# Mutating a minibinder against bacterial UDP-glucuronic acid epimerase

The target is a bacterial UDP-glucuronic acid epimerase, an enzyme that interconverts nucleotide sugars. The site is a largely hydrophobic helical face with charged residues at its edges, next to a strand and loops. The binder is a three-helix protein of 73 residues. All structures and binding effects here are computed, and none is measured.

Target sequence: MKILVTGAAGFIGSSLIKALLAQKHEVIGLDCINSYYDMSLKYARLAEAGIPQAGITDNRKLASSTYPTYHFIRLNLTDRAHMETLFDTEQFEVVVNLAAQAGVRYSIENPYAYVESNVLGFLNILENCRHHPVKHLIYASSSSIYGQSDHVPMRKPM

Starting binder: QDIDLSDLEEAHAYARRVIRIIAELKNLNLARGYVEFARMVLELPGSDPIARSLYEEAKRVYRRRVREAEAAQ

Here is the predicted structure of the unmutated complex.
Amino acid sequence: MKILVTGAAGFIGSSLIKALLAQKHEVIGLDCINSYYDMSLKYARLAEAGIPQAGITDNRKLASSTYPTYHFIRLNLTDRAHMETLFDTEQFEVVVNLAAQAGVRYSIENPYAYVESNVLGFLNILENCRHHPVKHLIYASSSSIYGQSDHVPMRKPM
Amino acid sequence: QDIDLSDLEEAHAYARRVIRIIAELKNLNLARGYVEFARMVLELPGSDPIARSLYEEAKRVYRRRVREAEAAQ
């Protein structure tokens, strides 16, 4: 399958990508890598997967030197034009949205900008999945919606 | 399209469009994503009673879609 994983340089994203590549999926990892304290860890995880920091340029796929079916792109989810081009070009079957733009440390400095960016970034994922239908979209949501919507006894007692 | 979330009128207009999207989408998991988007709008600084009302409506429309899908088994 061709799979987009956002938040690809994060702890969860990098681990998921390794598992998907071991199952012979084609993976595009996407991350904006803009948090001051997380930046060096994110680049270390990418380097471990054959994506050296020196080869990364904004909005361009970089092929892994280790995994032939892995490419990474440094791209902000709020960049509507490049996100649209990516979805139009790649024709993803699965999208896993792990990107969380609101790091606690970064939100302390610019809390409004980070909340707005997270909201807009998520909308861009939804809109691209609507215009370029995927088989599966996986995303993180608040526990109240996730737990209550999924556990509402409408299908049991009713 | 290009939405300025700092402009409350544009945000409200788009939230109403989102409710129509939730009502019409075949993919219920994607529709639930738009409900989550509406909830995230409440986290924006300066969110207001209109944003809350639109979120509550988005939830009601989504729950109706789920009930309809379960009844169609």

Binder helix 2 runs across the site, with Phe37 and Met40 against target Val119 and Phe122. Each trial mutates the working design, initially the starting binder, and is compared with it. Mutated positions always belong to the binder.

## Helix 2 and the N-terminal loop

Trial 1 combines Asp2→Trp, Ile21→Glu and Gly33→Leu, and predicted binding is much weaker. No reliable pose emerges. Originally, Asp2 in the N-terminal loop grazes target Arg80, Ile21 in helix 1 rests on target Arg130, and the backbone of Gly33 in helix 2 hydrogen-bonds to target Tyr139. Leucine may not fit where glycine approaches so closely, although the three effects cannot be separated.

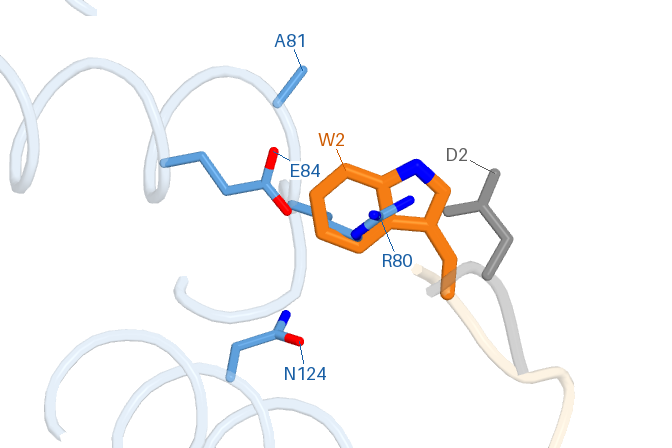
Asp2→Trp near target Arg80, Glu84 and Asn124, with the variant laid onto the earlier pose; in the close-ups, old side chains are gray, new ones orange and target residues blue. These views use one predicted model apiece and draw its polar contacts as dashes; the discussion ignores those that don't recur across predictions.

With Leu5→Tyr, Phe37→Met and Tyr55→Met, trial 2 underperforms severely in silico. The model cannot place this variant with confidence. All three original residues make nonpolar contacts: Leu5 in the N-terminal loop with target Val119 and Leu120, Phe37 with target Val119, Phe122 and Leu123, and Tyr55 in helix 3 with target Ile145. Flexible methionine may be a poor substitute for a broad, rigid ring.

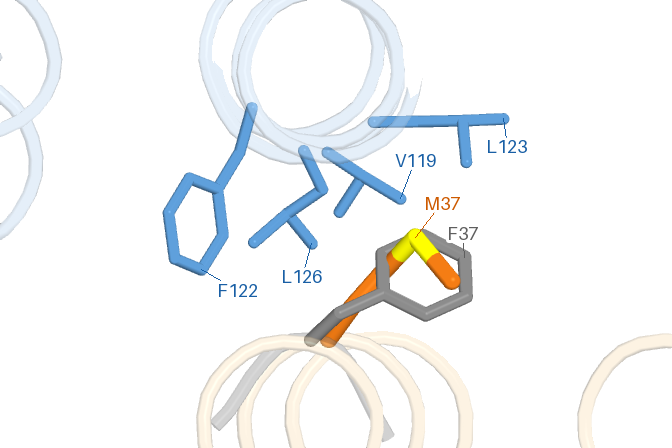
Phe37→Met among target Val119, Phe122, Leu123 and Leu126.

Trial 3 introduces Asp2→Ile, Gly33→Tyr and Phe37→Ile, and is expected to be a far weaker binder. Its pose is also unresolved. Tyrosine plausibly crowds the approach to target Tyr139, while isoleucine offers the hydrophobic face less surface than phenylalanine.

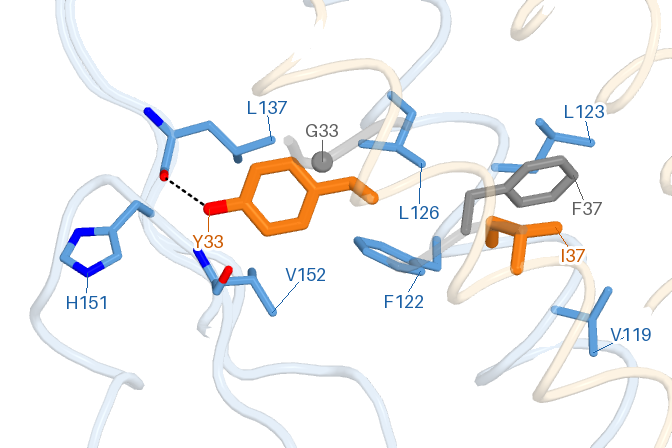
Phe37→Ile and Gly33→Tyr, with target Val119, Phe122, Leu123, Leu137 and Val152.

## The helix 2 end and the target's Tyr112–Glu116 edge

Trial 4 carries Ile3→Ser, Leu44→Asp and Tyr55→Phe, and predicted binding weakens sharply. Ile3 in the N-terminal loop had brushed target Leu123, and Leu44 at the end of helix 2 had lain against target Val115 and Glu116. None of the replacements holds a stable contact. Binder Pro45 also leaves target Tyr112, though binder Tyr62 reaches target Tyr146. Aspartate probably suits this edge poorly, since it removes nonpolar surface and brings negative charge toward a glutamate.

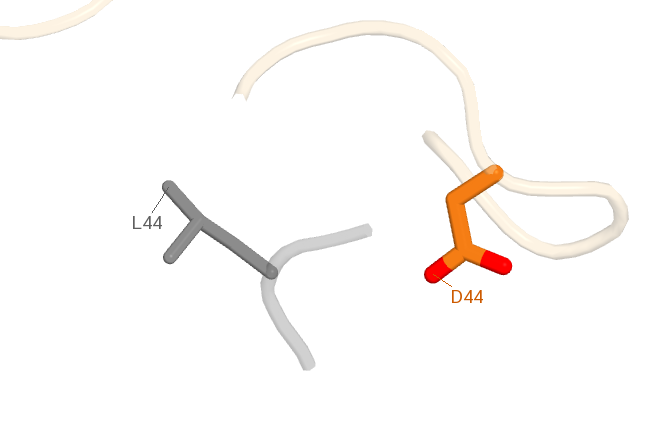
Leu44→Asp, with the old binder laid onto the new pose and no target residue near enough to draw.

After Tyr14→Leu, Leu25→Val and Leu44→Tyr in trial 5, predicted binding is essentially unchanged. In helix 1, Leu14 keeps the contact with target Leu123 but cannot hydrogen-bond to target Glu127, which suggests that bond is dispensable. Val25, in the following loop, still meets target Arg130. Tyr44 trades target Val115 and Glu116 for Tyr112, perhaps offsetting the loss of binder Pro45's contact there. The mutations are not kept.

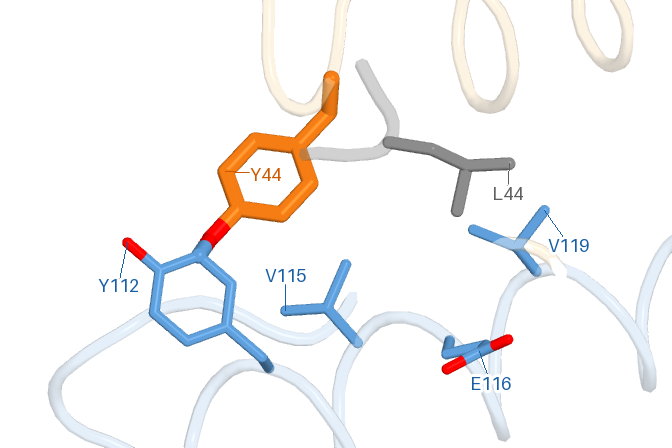
Leu44→Tyr beside target Tyr112, Val115, Glu116 and Val119.

## The target's strand and helical face

Trial 6 tests Leu5→Val, Asn29→Gln and Arg32→Val, and underperforms by a wide margin in silico. The shorter Val5 no longer holds onto the target. Early in helix 2, Gln29 retains the hydrogen bond to the backbone of target Leu137 and touches target Met154, but loses its bond to target Tyr139. Val32 bonds to that tyrosine through its backbone and still meets target Tyr146, yet cannot keep arginine's salt bridge with target Asp150. Losses in two separate regions may add up.

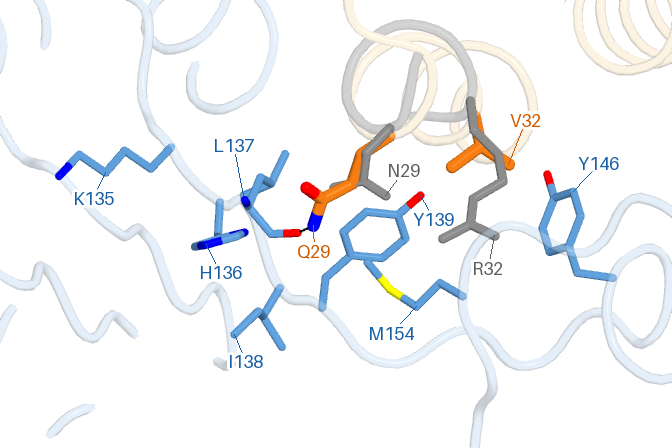
Arg32→Val and Asn29→Gln near target Leu137, Tyr139, Tyr146 and Met154.

The trial 7 variant, with Leu5→Lys, Leu44→Phe and Arg67→Gln, is expected to be a weaker binder. The pose moves, and Lys5 loses leucine's contacts, consistent with a charged side chain being unsuited to target Val119 and Leu120. Phe44 keeps target Val115 and exchanges Glu116 for Val119. Position 67 in helix 3 has no lasting contact in either form.

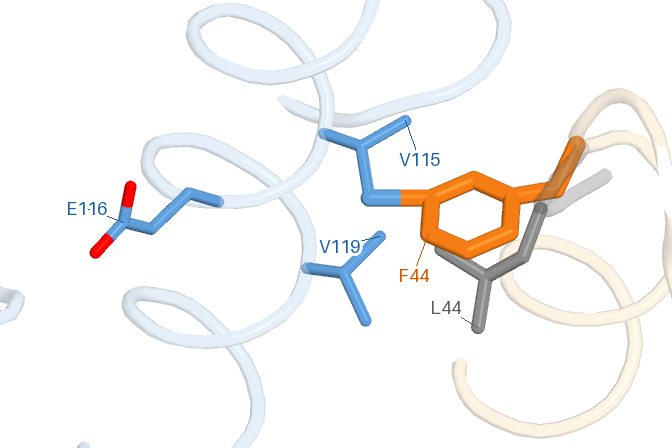
Leu44→Phe beside target Val115, Glu116 and Val119.

Trial 8 makes Ile21→Leu, Arg63→Tyr and Glu70→Asp, and predicted binding is weaker. Leu21 still rests on target Arg130, and the two helix 3 positions remain out of contact. Elsewhere, binder Tyr34 and Glu36 lose hydrogen bonds to the backbone of target Leu126 and Ser142, respectively. Contacts at the mutated positions do not explain the decline.

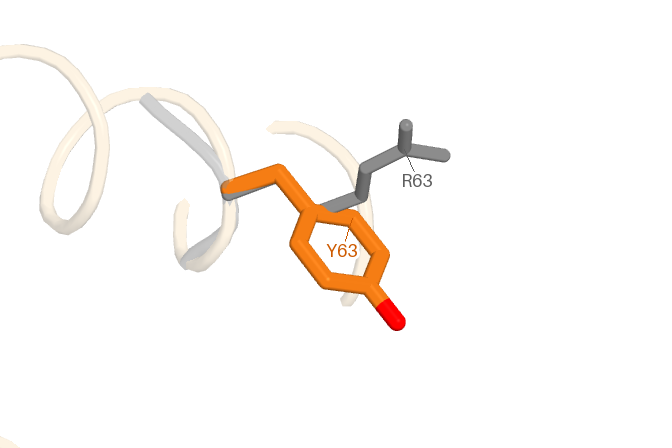
Arg63→Tyr, with the old binder laid onto the new pose and no target residue within drawing range.

Leu5→Phe, Tyr34→Ala and Arg39→Lys make up trial 9, which underperforms heavily in silico. No dependable pose is found. In helix 2, Tyr34 had lain against target Leu126, Glu127 and Arg130 and hydrogen-bonded to them, while Arg39 bonded to target Ser142. Alanine supplies neither ring nor hydroxyl, making it a likely, though not isolated, cause.

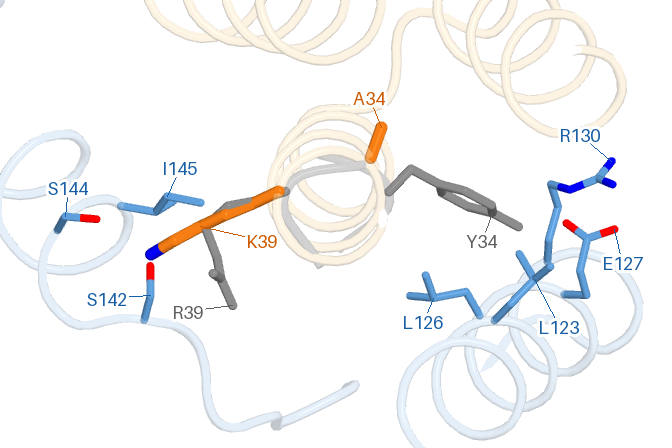
Tyr34→Ala and Arg39→Lys near target Leu126, Glu127, Arg130 and Ser142, with the variant laid onto the earlier pose.

In trial 10, Leu5→Tyr, Leu30→Phe and Arg32→Tyr give much weaker predicted binding. The binder repositions, and Tyr5 retains only target Leu120. Leu30 in helix 2 had nestled against target Leu126, Cys129 and Arg130, whereas Phe30 meets Val134 and Leu137. Tyr32 touches target Ile145 in place of arginine's former partners. The rings may be too bulky or rigid for the original arrangement.

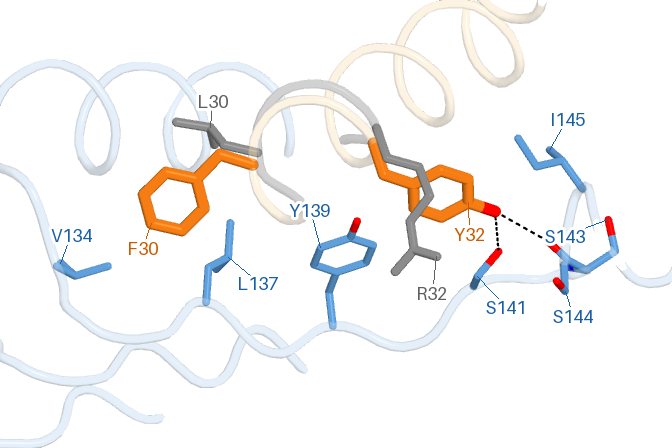
Arg32→Tyr and Leu30→Phe near target Val134, Leu137, Tyr139 and Ile145.

## Helix 1 and the flanking loops

Trial 11 combines Tyr14→Glu, Ile22→Ala and Pro45→Asn, and predicted binding is stronger. Glu14 still lies against target Leu123 but lacks the hydrogen bond to target Glu127, which now forms a salt bridge with binder Arg17. Position 22 in helix 1 stays out of contact. Asn45, in the loop after helix 2, only skims target Tyr112, while binder Leu44 gains contact with that ring. The backbone of binder Leu5 also bonds to target Glu116. The benefit may come from these neighbors settling in, and no single mutation can be credited. This variant becomes the working design.

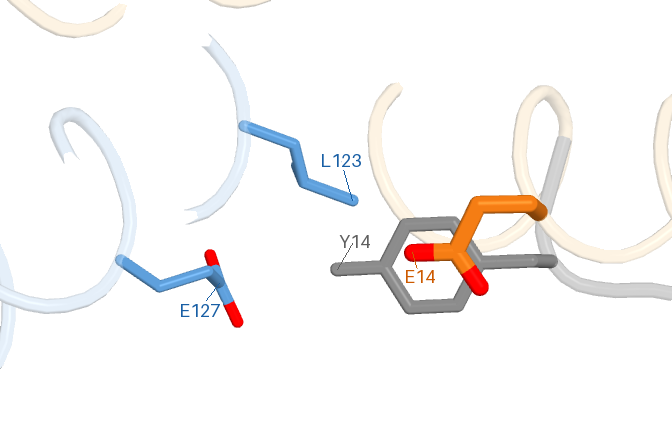
Tyr14→Glu beside target Leu123 and Glu127.

With Asp4→Trp, Leu44→Ile and Lys59→Phe, trial 12 is expected to be a much weaker binder. Trp4 removes a negative charge from the N-terminal loop near target Glu116, and Phe59 in helix 3 gains target Tyr146. However, Ile44 keeps only target Glu116, giving up Tyr112, Val115 and Val119, and the new backbone bond from binder Leu5 disappears. Isoleucine branches closer to the backbone than leucine, which may spoil the fit.

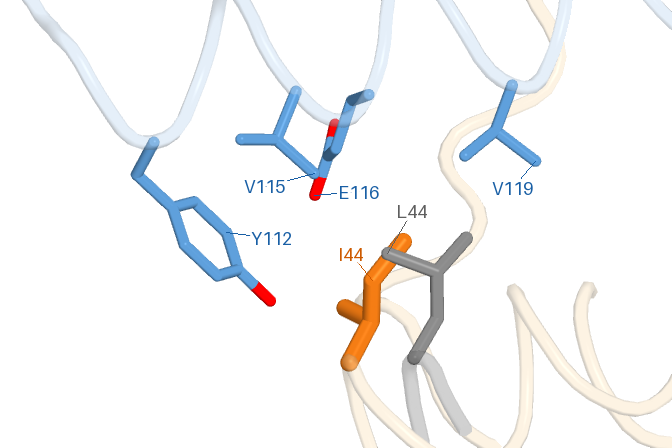
Leu44→Ile with target Tyr112, Val115, Glu116 and Val119.

Trial 13 introduces Ile3→Asn, Glu14→Val and Arg32→Phe, and underperforms markedly in silico. Asn3 loosens the contact with target Leu120, Val14 loses target Leu123, and Phe32 only grazes target Tyr139 and Arg155. In the altered pose, binder Leu5 loses its backbone bond and Leu44 loses target Tyr112 and Glu116. Since tyrosine, leucine and glutamate at position 14 all reach target Leu123, valine may simply be too short.

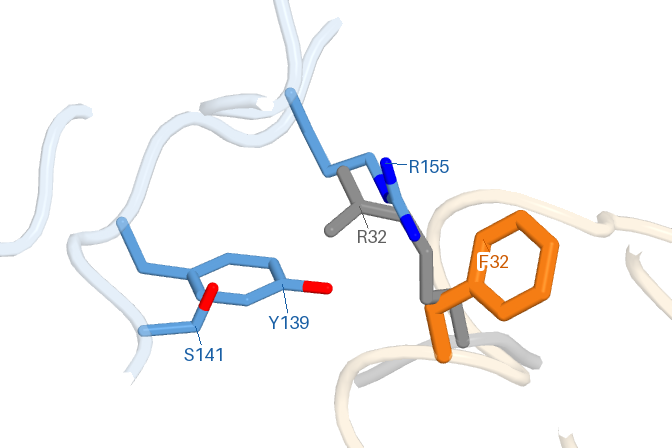
Arg32→Phe near target Tyr139, Ser141 and Arg155.

## The hydrophobic center and its surroundings

Trial 14 carries Ala11→Arg, Phe37→Leu and the reversion Asn45→Pro, and predicted binding is far weaker. Position 11 in helix 1 has no stable contact before or after. Leu37 adds target Phe122 and Leu126 to Val119 and Leu123, so touching more residues does not guarantee improvement. Pro45 regains target Tyr112, but binder Leu44 loses that ring and target Val119, and binder Leu5 loses its backbone bond. Proline may hinder the arrangement seen in trial 11.

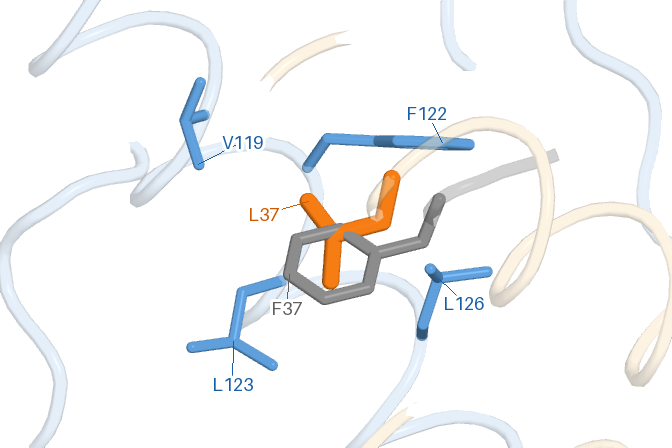
Phe37→Leu among target Val119, Phe122, Leu123 and Leu126.

Following Leu30→Phe, Leu44→Val and Tyr55→Met, trial 15 is expected to be a weaker binder. Phe30 keeps target Cys129 and Arg130 but swaps Leu126 for Leu137. Val44 meets only target Pro111 and Val115, and binder Leu5 slips off target Val119. Position 55 has no steady partner in either design. The packing appears sensitive to shape as well as hydrophobicity.

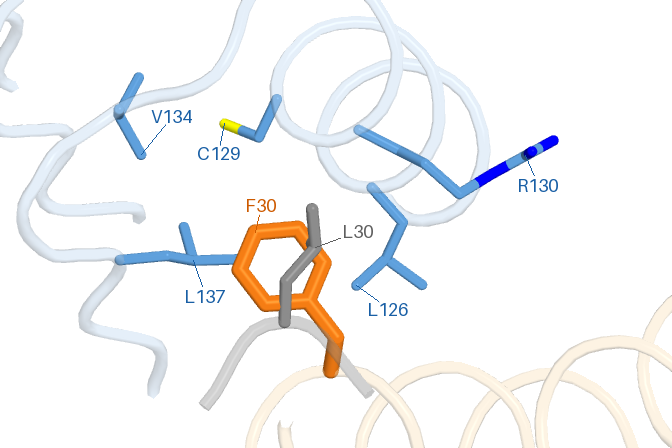
Leu30→Phe with target Leu126, Cys129, Arg130, Val134 and Leu137.

Trial 16 tests Asn27→Asp, Gly33→Ala and Met40→Gln, and predicted binding falls steeply. The model gives no trustworthy pose. Asn27, in the loop before helix 2, had no stable contact. Glutamine puts a polar amide where methionine covered target Val119 and Phe122, and even alanine may crowd the close approach at position 33.

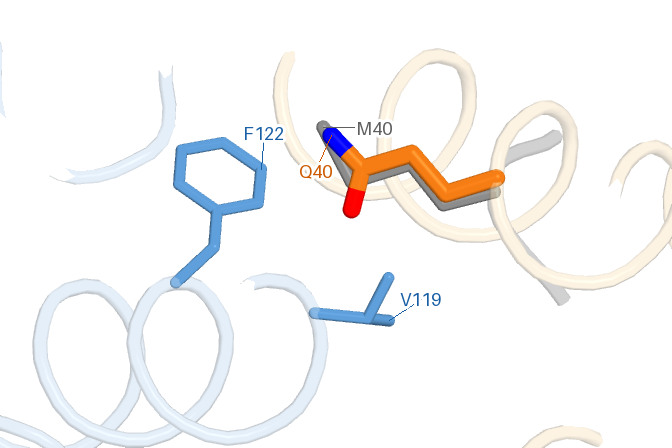
Met40→Gln beside target Val119 and Phe122, with the variant laid onto the earlier pose.

With Ala15→Val, Ser47→Gly and Ser53→Asp, trial 17 outperforms the working design in silico. These positions lie in helix 1, the loop after helix 2 and helix 3, respectively, and none steadily contacts the target before or after. Binder Lys59 newly meets target Ile145. An indirect effect on the fold is possible, but the contacts do not establish a cause. The mutations are retained.

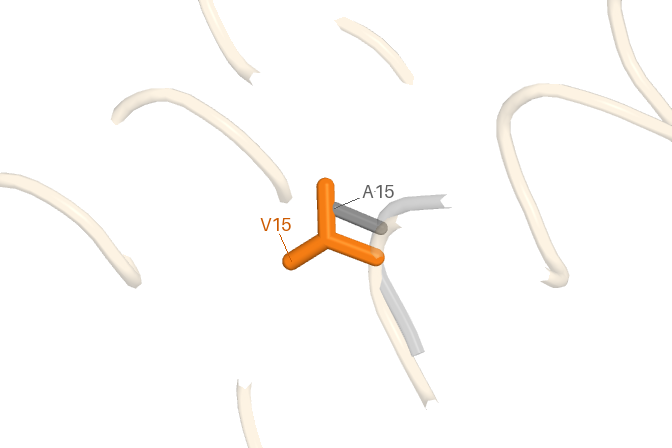
Ala15→Val, with no target residue close enough to draw.

## The resulting interface

The trial 17 design is the best overall, carrying Tyr14→Glu, Ala15→Val, Ile22→Ala, Pro45→Asn, Ser47→Gly and Ser53→Asp. Its predicted binding is much stronger than the starting binder's, and its interface is modelled with confidence.

Final binder: QDIDLSDLEEAHAEVRRVIRIAAELKNLNLARGYVEFARMVLELNGGDPIARDLYEEAKRVYRRRVREAEAAQ

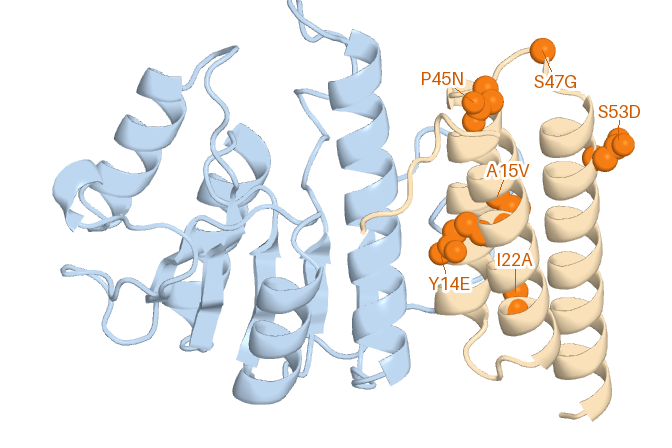
The final complex, with the target pale blue, the binder pale orange and side chains that differ from the start as orange spheres.

Because mutations always come in groups, preferences at individual positions are inferences. The predictions favor hydrophobic cover of target Val119, Leu120, Phe122 and Leu123 by binder Leu5, Phe37 and Met40. At the target's Tyr112 edge they favor binder Leu44 followed by asparagine, although tyrosine at 44 is tolerated in one combination. Around target Glu127 and Arg130, they favor binder Tyr34 for packing and hydrogen bonds, Arg17 for a salt bridge, and aliphatic residues at 21, 25 and 30. Binder position 14 appears to need enough length to reach target Leu123, while Asn29 and Gly33 hold the target's strand through hydrogen bonds.

The predictions disfavor any side chain tried at binder position 33, replacement of Leu5, Tyr34 or Phe37, phenylalanine at 30, a polar residue at 40, and acidic or β-branched residues at 44. Both improvements preserve the central helix 2 residues and change positions around them.